The target was an autophagy-related protein from spider mites (Tetranychidae), possibly just one domain of it, and the binder was a 116-residue nanobody.

Target sequence: MRNSSTGSYYKERKDFAARKTECETLKAKYENKIPVIIERYNKERHLNLMEKTKFLVPGDLYVSKLLMIIRDKVRVNENQAIYLVADNKTILTMTKTMAEVYQEHKDEDGFVYITYASQSVFGANSA

Starting nanobody: QVQLQESGGGLVQPGGSLRLSCAASGDISSLLMMGWYRQSPGKQRELVATIFNNGGANHVYSVKGRFTISRENAKNAWYLQMNSLKPEDTGVYYCHANINLDEESWGQGTQVTVSS

In silico complex, binder last:
Amino acid sequence: MRNSSTGSYYKERKDFAARKTECETLKAKYENKIPVIIERYNKERHLNLMEKTKFLVPGDLYVSKLLMIIRDKVRVNENQAIYLVADNKTILTMTKTMAEVYQEHKDEDGFVYITYASQSVFGANSA
Amino acid sequence: QVQLQESGGGLVQPGGSLRLSCAASGDISSLLMMGWYRQSPGKQRELVATIFNNGGANHVYSVKGRFTISRENAKNAWYLQMNSLKPEDTGVYYCHANINLDEESWGQGTQVTVSS
Repeated sequence: MRNSSTGSYYKERKDFAARKTECETLKAKYENKIPVIIERYNKERHLNLMEKTKFLVPGDLYVSKLLMIIRDKVRVNENQAIYLVADNKTILTMTKTMAEVYQEHKDEDGFVYITYASQSVFGANSA
Repeated sequence: QVQLQESGGGLVQPGGSLRLSCAASGDISSLLMMGWYRQSPGKQRELVATIFNNGGANHVYSVKGRFTISRENAKNAWYLQMNSLKPEDTGVYYCHANINLDEESWGQGTQVTVSS
């Protein structure tokens, strides 16, 4: 069994059954909230790491507001855009609500997975 | 794996226009982002413009108002319309895509030369 405790993503630290149980437990306590995992892209070099990765957010919260909250926590300079990426492959649209994001991007374990990254991670091949 | 091929480069006089095209080997509607980079002689490769799968686009300051990135999902292609070209725009232009955060592809490059 691989040990994923060395600063890896939530999916690498916890197996599916554990993640699903944690999600169901959160949803039972907070019926009208969207369970979200928010993590820094592992190749990000300019944005701060947030201490917390598991969040419950209101379904009527707009992505634009979520982005502002995350931006405040990770301190982006004025000239560097930050992006929220669902499922490692979809840039979240600012005008969607988290309820809509949940419908479109809910994982089988029940969480929505969001990665934040700055513009600098794209196109700068370090190889 | 997506393969990319640029076209539309060439020699043009200052003030002229060119349209670069990037043809992709697969469905571009699922790519995270698509873009154009350029490399001038003696300089590092730099971003020119990006377009994301949600339709948003960014252009670097030096080309704003002159260059426009666009895409045609039905043709699996994206474009860079370059107007009011300057000698400083001379370089090799590469199309680029991120399939997702971890995977990217590059074209081979097309030469753009702006010279009187």

The site on the target combined strand residues (Tyr83, Val85, Lys89, Thr90, Ile91, Thr115), loop residues (Tyr41, Asn88, Leu92, Thr93, Phe122, Gly123) and helical Gln119 and Val121. Numbering here runs sequentially along each chain, without an antibody scheme. Nothing was tested at the bench, so all structures and binding effects are a model's predictions.

## Round 1: Phe52Glu/Asp102Gly/Glu104Ser

Consider Phe52Glu/Asp102Gly/Glu104Ser, which improved predicted binding over the start. In CDR2, Glu52 packed against the target's Tyr83 and Ile91 as the phenylalanine had, suggesting that a ring was unnecessary. In CDR3, Gly102 gave up the aspartate's hydrogen bonds to target Tyr41 and Asn88, while position 104 remained peripheral.

Elsewhere, the binder's Met33 reached target Tyr83, and its Asn54 and His96 gained backbone partners at target Ile91 and Phe122, though Tyr37 and Asn58 lost hydrogen bonds. No single swap could take the credit, and all three went into the current lead.

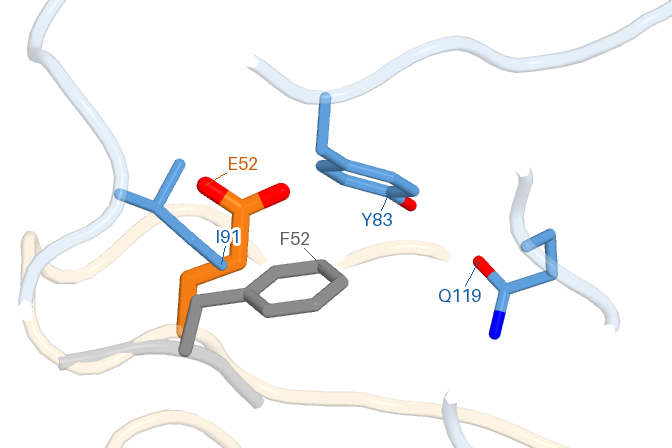
Phe52Glu beside target Tyr83, Ile91 and Gln119, with the old side chain gray, the new one orange and target residues blue. The close-ups each come from a single predicted structure, whose polar contacts are dashed; the text follows the consensus of the predictions, so the two can differ.

## Round 2: Asn98Asp/Leu101Gln/Ser104Pro

Introduced into the current lead, Asn98Asp/Leu101Gln/Ser104Pro produced a large loss in predicted binding. The model could not place this variant reliably. In the lead, CDR3's Leu101 nestled among the target's Tyr41, Val85, Asn88, Thr115 and Phe122, with its backbone hydrogen-bonded to Tyr41 and Asn88. A polar glutamine probably suited that partly greasy pocket poorly, but the new charge or the proline could also have hurt.

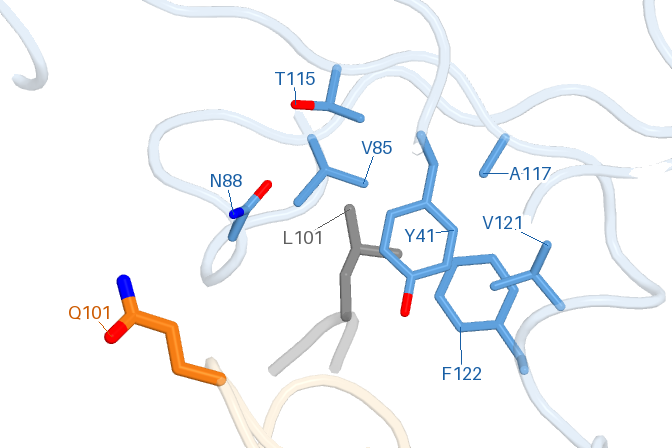
Leu101Gln laid onto the earlier pose, among target Tyr41, Val85, Asn88, Thr115 and Phe122.

## Round 3: Asn98Met

With Asn98Met alone, the nanobody was predicted to bind much less strongly. Asn98 in CDR3 had both rested on the target's Phe122 and hydrogen-bonded to its backbone, whereas methionine could only rest on it. The backbone bond to target Tyr41 also passed from binder Leu101 to Gly102, hinting that the longer side chain had disturbed the loop.

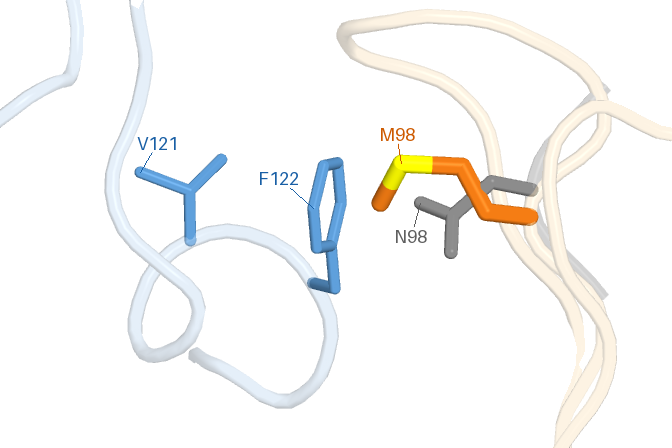
Asn98Met next to target Val121 and Phe122.

## Round 4: Asn58Ala/Leu101Asp

The binder with Asn58Ala/Leu101Asp was a far weaker predicted hit than the current lead. No dependable binding mode emerged. Asn58 in CDR2 had only grazed the target's Tyr83, so suspicion fell on Asp101. Burying a carboxylate beside target Val85 and Phe122 would mean stripping away its water with little compensation.

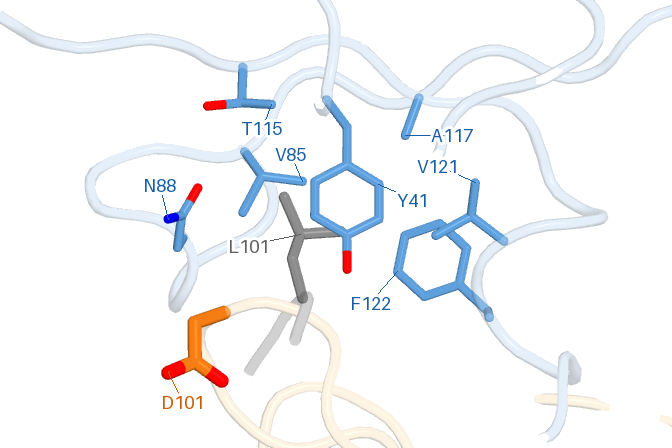
Leu101Asp overlaid on the earlier pose, near target Tyr41, Val85, Asn88, Thr115 and Phe122.

## Round 5: Leu32Thr/Asn53Ser/Asn100Tyr

Next came Leu32Thr/Asn53Ser/Asn100Tyr, which sharply worsened predicted binding. Its placement was uncertain, leaving only the old contacts to reason from. Leu32 in CDR1 had spanned the target's Val85, Lys89, Thr90, Ile91 and Phe122, and Asn53 in CDR2 had hydrogen-bonded to the backbone of target Lys89 and Ile91. Shorter side chains may have fallen short at both places. Asn100 in CDR3 had made only glancing contact, and the tyrosine's effect could not be separated.

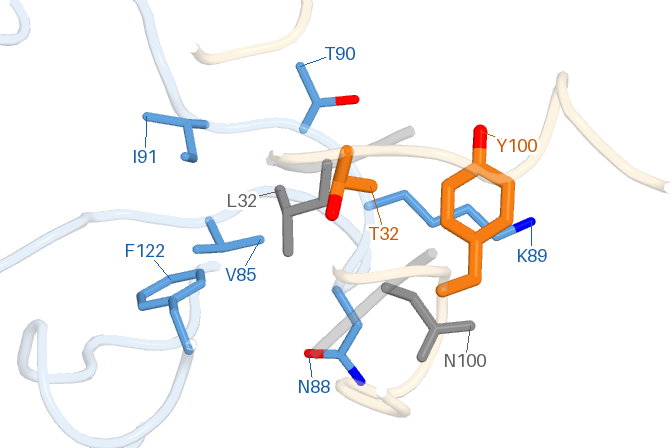
Leu32Thr and Asn100Tyr placed on the earlier pose, with target Val85, Asn88, Lys89, Thr90, Ile91 and Phe122.

## Round 6: Leu101Ala

Put into the current lead by itself, Leu101Ala caused a steep drop in predicted binding. The model no longer settled on an arrangement. Alanine added no charge and could in principle make the same backbone hydrogen bonds, so the likely cause was the missing bulk between the target's Tyr41, Val85 and Phe122.

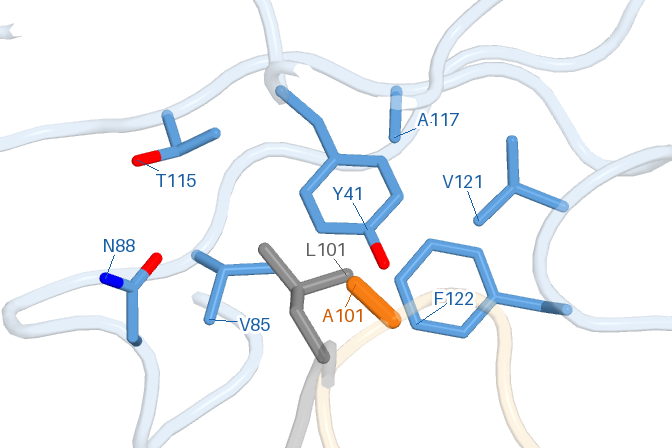
Leu101Ala with target Tyr41, Val85, Asn88, Thr115 and Phe122.

## Round 7: Leu32Asn/Asn53Thr/Asn98Arg

Edited by Leu32Asn/Asn53Thr/Asn98Arg, the binder was expected to hold the target far less tightly. It could not be docked convincingly. The swaps put a polar amide where leucine had covered target Ile91 and Phe122, removed the asparagine that bonded to the target's strand, and brought a long cation next to Phe122. Any of these might have been responsible.

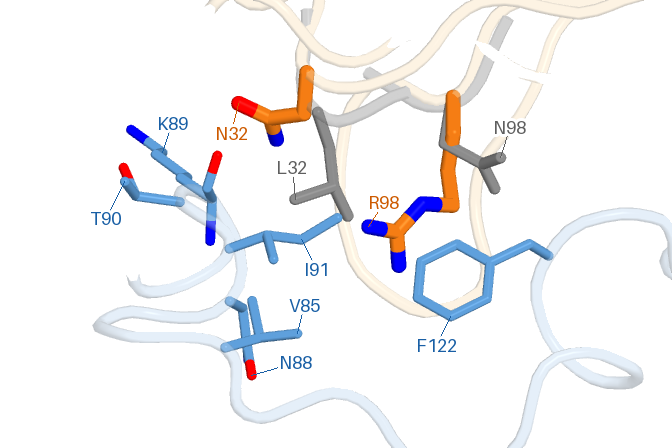
Leu32Asn and Asn98Arg superposed on the earlier pose, near target Val85, Lys89, Thr90, Ile91 and Phe122.

## Round 8: Asn54Ser/Asn98Asp/Leu101Asp

The Asn54Ser/Asn98Asp/Leu101Asp variant came out as a much weaker binder than the current lead in the prediction. Its position on the target was unresolved. Binder Asn54 and Asn98 had bonded to the backbone of target Ile91 and Phe122, respectively, and both were replaced. Still, losing Leu101 had been very costly on its own, and could have accounted for this result.

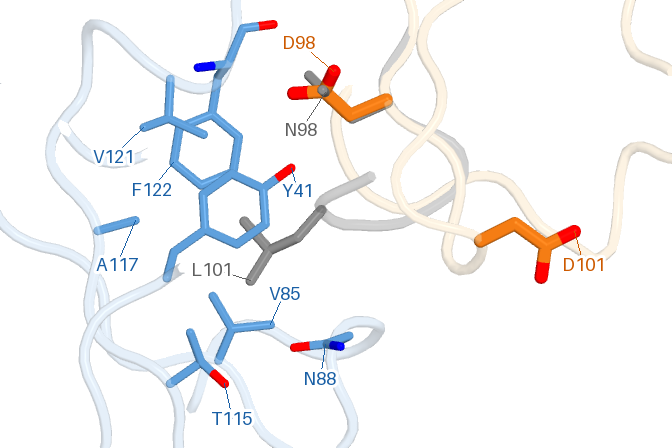
Leu101Asp and Asn98Asp laid onto the earlier pose, with target Tyr41, Val85, Asn88, Thr115 and Phe122.

## Round 9: Glu52Asp/Asn58Tyr

Take Glu52Asp/Asn58Tyr, which strengthened predicted binding. In CDR2, the shorter Asp52 left the target's Tyr83 but stayed on Ile91. Tyr58 lay against target Gln119, where the asparagine had only brushed Tyr83. The binder's Thr50 also gained a hydrogen bond to Gln119, and its Asn53 packed onto target Thr90 and Ile91.

A snugger CDR2 plausibly outweighed the loss of binder Asn98's bond to the target backbone, though the two swaps were never separated. Both were carried forward.

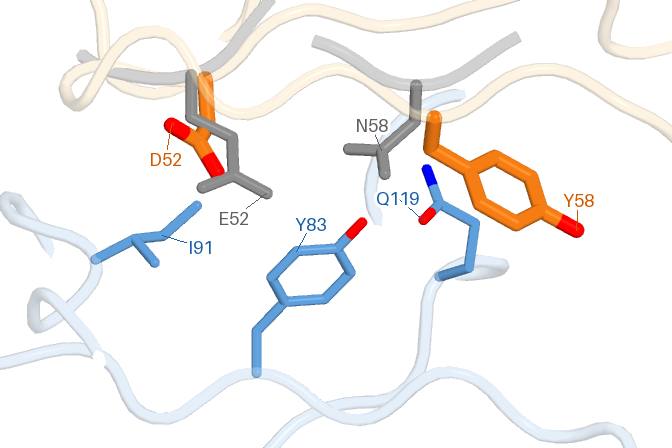
Glu52Asp and Asn58Tyr beside target Tyr83, Ile91 and Gln119.

## Round 10: Leu32Arg/Leu101Gly/Ser104Gly

Added to the current lead, Leu32Arg/Leu101Gly/Ser104Gly brought a major loss in computed binding. No credible complex was found. Both leucines that had touched target Val85 and Phe122 were gone. Glycine would leave the pocket empty, and arginine would put positive charge near the target's Lys89. Binder Ser104 had hardly met the target and probably mattered least.

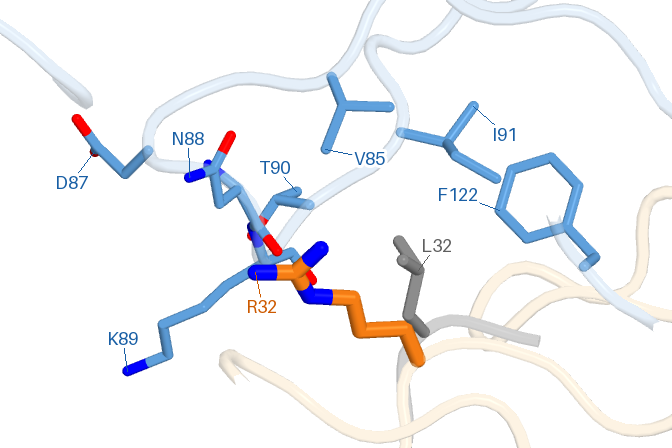
Leu32Arg overlaid on the earlier pose, among target Val85, Lys89, Thr90, Ile91 and Phe122.

## Round 11: Gly102Asn

With Gly102Asn, the nanobody was predicted to bind more strongly. Glycine had only skimmed the target's Tyr41, whereas asparagine hydrogen-bonded to it. This restored a contact made by the starting aspartate, now without the charge, and plausibly explained the gain.

The binder's framework Tyr37 also switched its hydrogen bond from the backbone of target Gly123 to that of Phe122, while binder His96 lost its own bond there. This variant became the current lead.

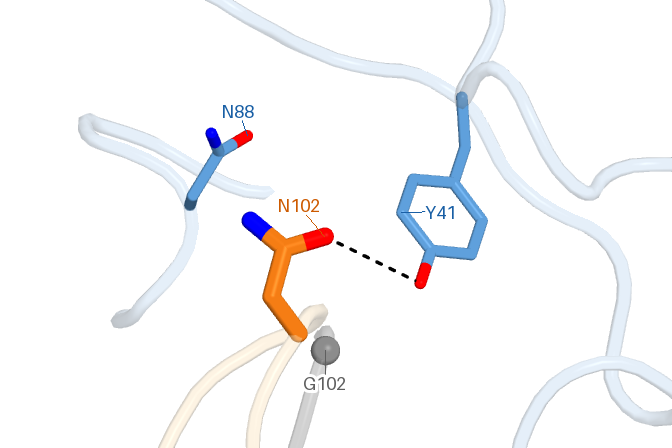
Gly102Asn near target Tyr41 and Asn88.

## Round 12: Ser30Asn/Asn98Arg

The binder carrying Ser30Asn/Asn98Arg was a far weaker predicted hit than the current lead. Position 30 in CDR1 only grazed the target's Lys89 before and after, and Arg98 still leaned on target Phe122. Binder Leu32 and Asn53 both lost touch with target Thr90. These modest changes did not explain so large a drop, although a poor fit for long side chains at 98 would agree with the methionine result.

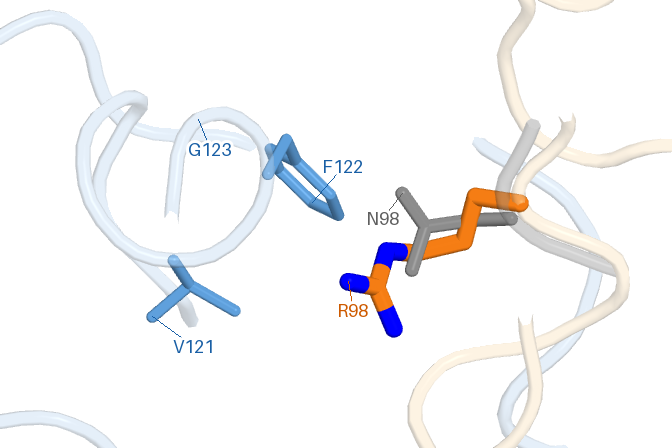
Asn98Arg beside target Val121, Phe122 and Gly123.

## Round 13: Asn98Leu/Leu101Val/Ser104Asp

Consider Asn98Leu/Leu101Val/Ser104Asp, which greatly reduced predicted binding. The model gave no trustworthy placement. Valine kept position 101 hydrophobic, but being shorter and branched near the backbone, it may not have filled the pocket by target Tyr41 and Val85. Replacing binder Asn98 beside target Phe122 was another suspect, while Ser104 had held no consistent contact.

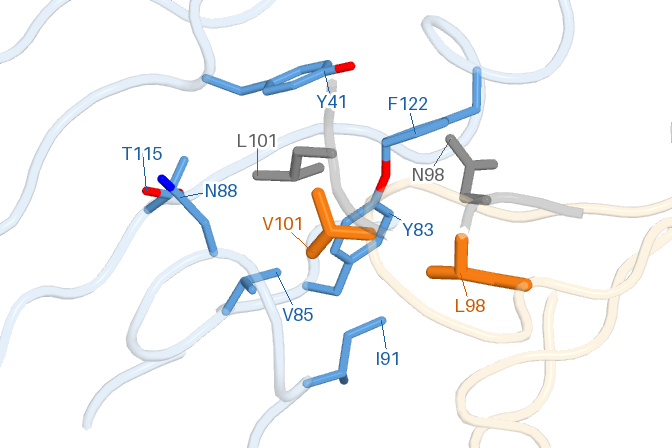
Leu101Val and Asn98Leu with target Tyr41, Tyr83, Val85, Ile91, Thr115 and Phe122.

## Round 14: Met33Phe

Introduced alone, Met33Phe produced a large loss in modelled binding. The CDR1 phenylalanine kept methionine's contacts with target Tyr83 and Phe122 and added Ile91. However, binder Leu32 came away from target Thr90 and Phe122, and binder Thr50 lost its bond to target Gln119. The rigid ring seemed to gain its contact by displacing neighbors that the flexible methionine had accommodated.

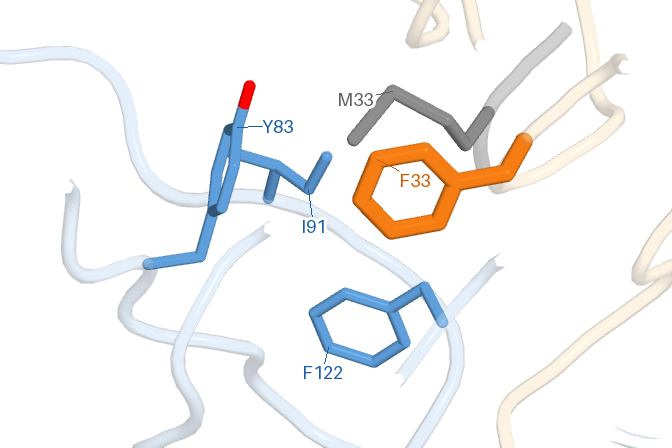
Met33Phe among target Tyr83, Ile91 and Phe122.

## Round 15: Leu32Ser

Edited by Leu32Ser, the nanobody was expected to bind much more weakly. Of the leucine's broad target patch, serine retained only Ile91, and the whole binder shifted. Binder Tyr58 found target Ala81 and binder Leu101 found target Lys89, but CDR2 lost contacts with target Gln119, Thr90 and Ile91. This single swap suggested that Leu32's hydrophobic bulk helped set the binder's orientation.

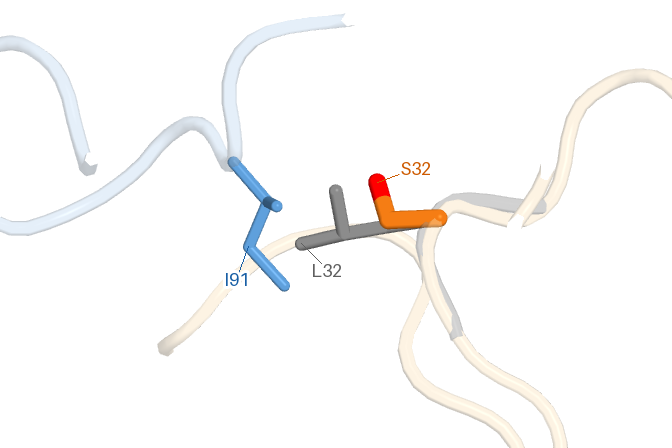
Leu32Ser near target Ile91, with the old binder laid onto the new pose.

## What this target wants

The best design was the one from round 11, carrying Phe52Asp/Asn58Tyr/Asp102Asn/Glu104Ser relative to the start. It was predicted to bind far better than the starting nanobody, with a confidently modelled interface.

Final nanobody: QVQLQESGGGLVQPGGSLRLSCAASGDISSLLMMGWYRQSPGKQRELVATIDNNGGAYHVYSVKGRFTISRENAKNAWYLQMNSLKPEDTGVYYCHANINLNESSWGQGTQVTVSS

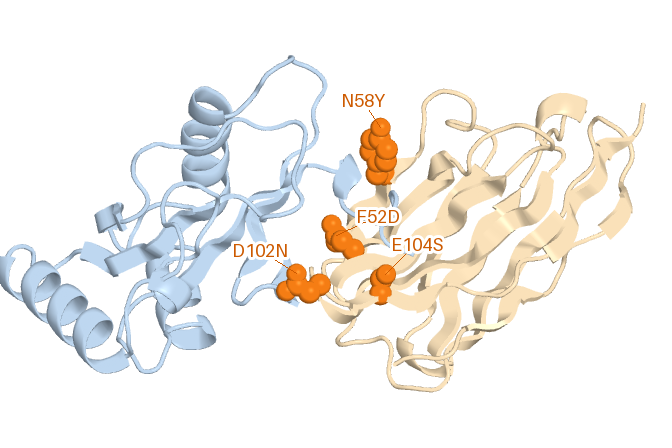
The final complex, with the target pale blue, the binder pale orange and side chains that differ from the start as orange spheres.

The predictions favored two leucine anchors on the binder: Leu101 in the pocket by target Tyr41, Val85 and Phe122, and Leu32 across target Lys89 to Ile91 and Phe122. Beside target Phe122, they preferred flexible Met33 and compact Asn98.

Around that core, they favored binder Asn102 bonding to target Tyr41, and a CDR2 pairing of Asp52 on target Ile91 with Tyr58 on target Gln119. The best design also kept its Asn53 and Asn54 bonded to the target's strand backbone, though neither was tested alone.

The things to avoid, by these predictions, were smaller or polar replacements for either leucine, a phenylalanine at 33, and long side chains at 98. An added contact was no guarantee of improvement when neighboring ones were lost.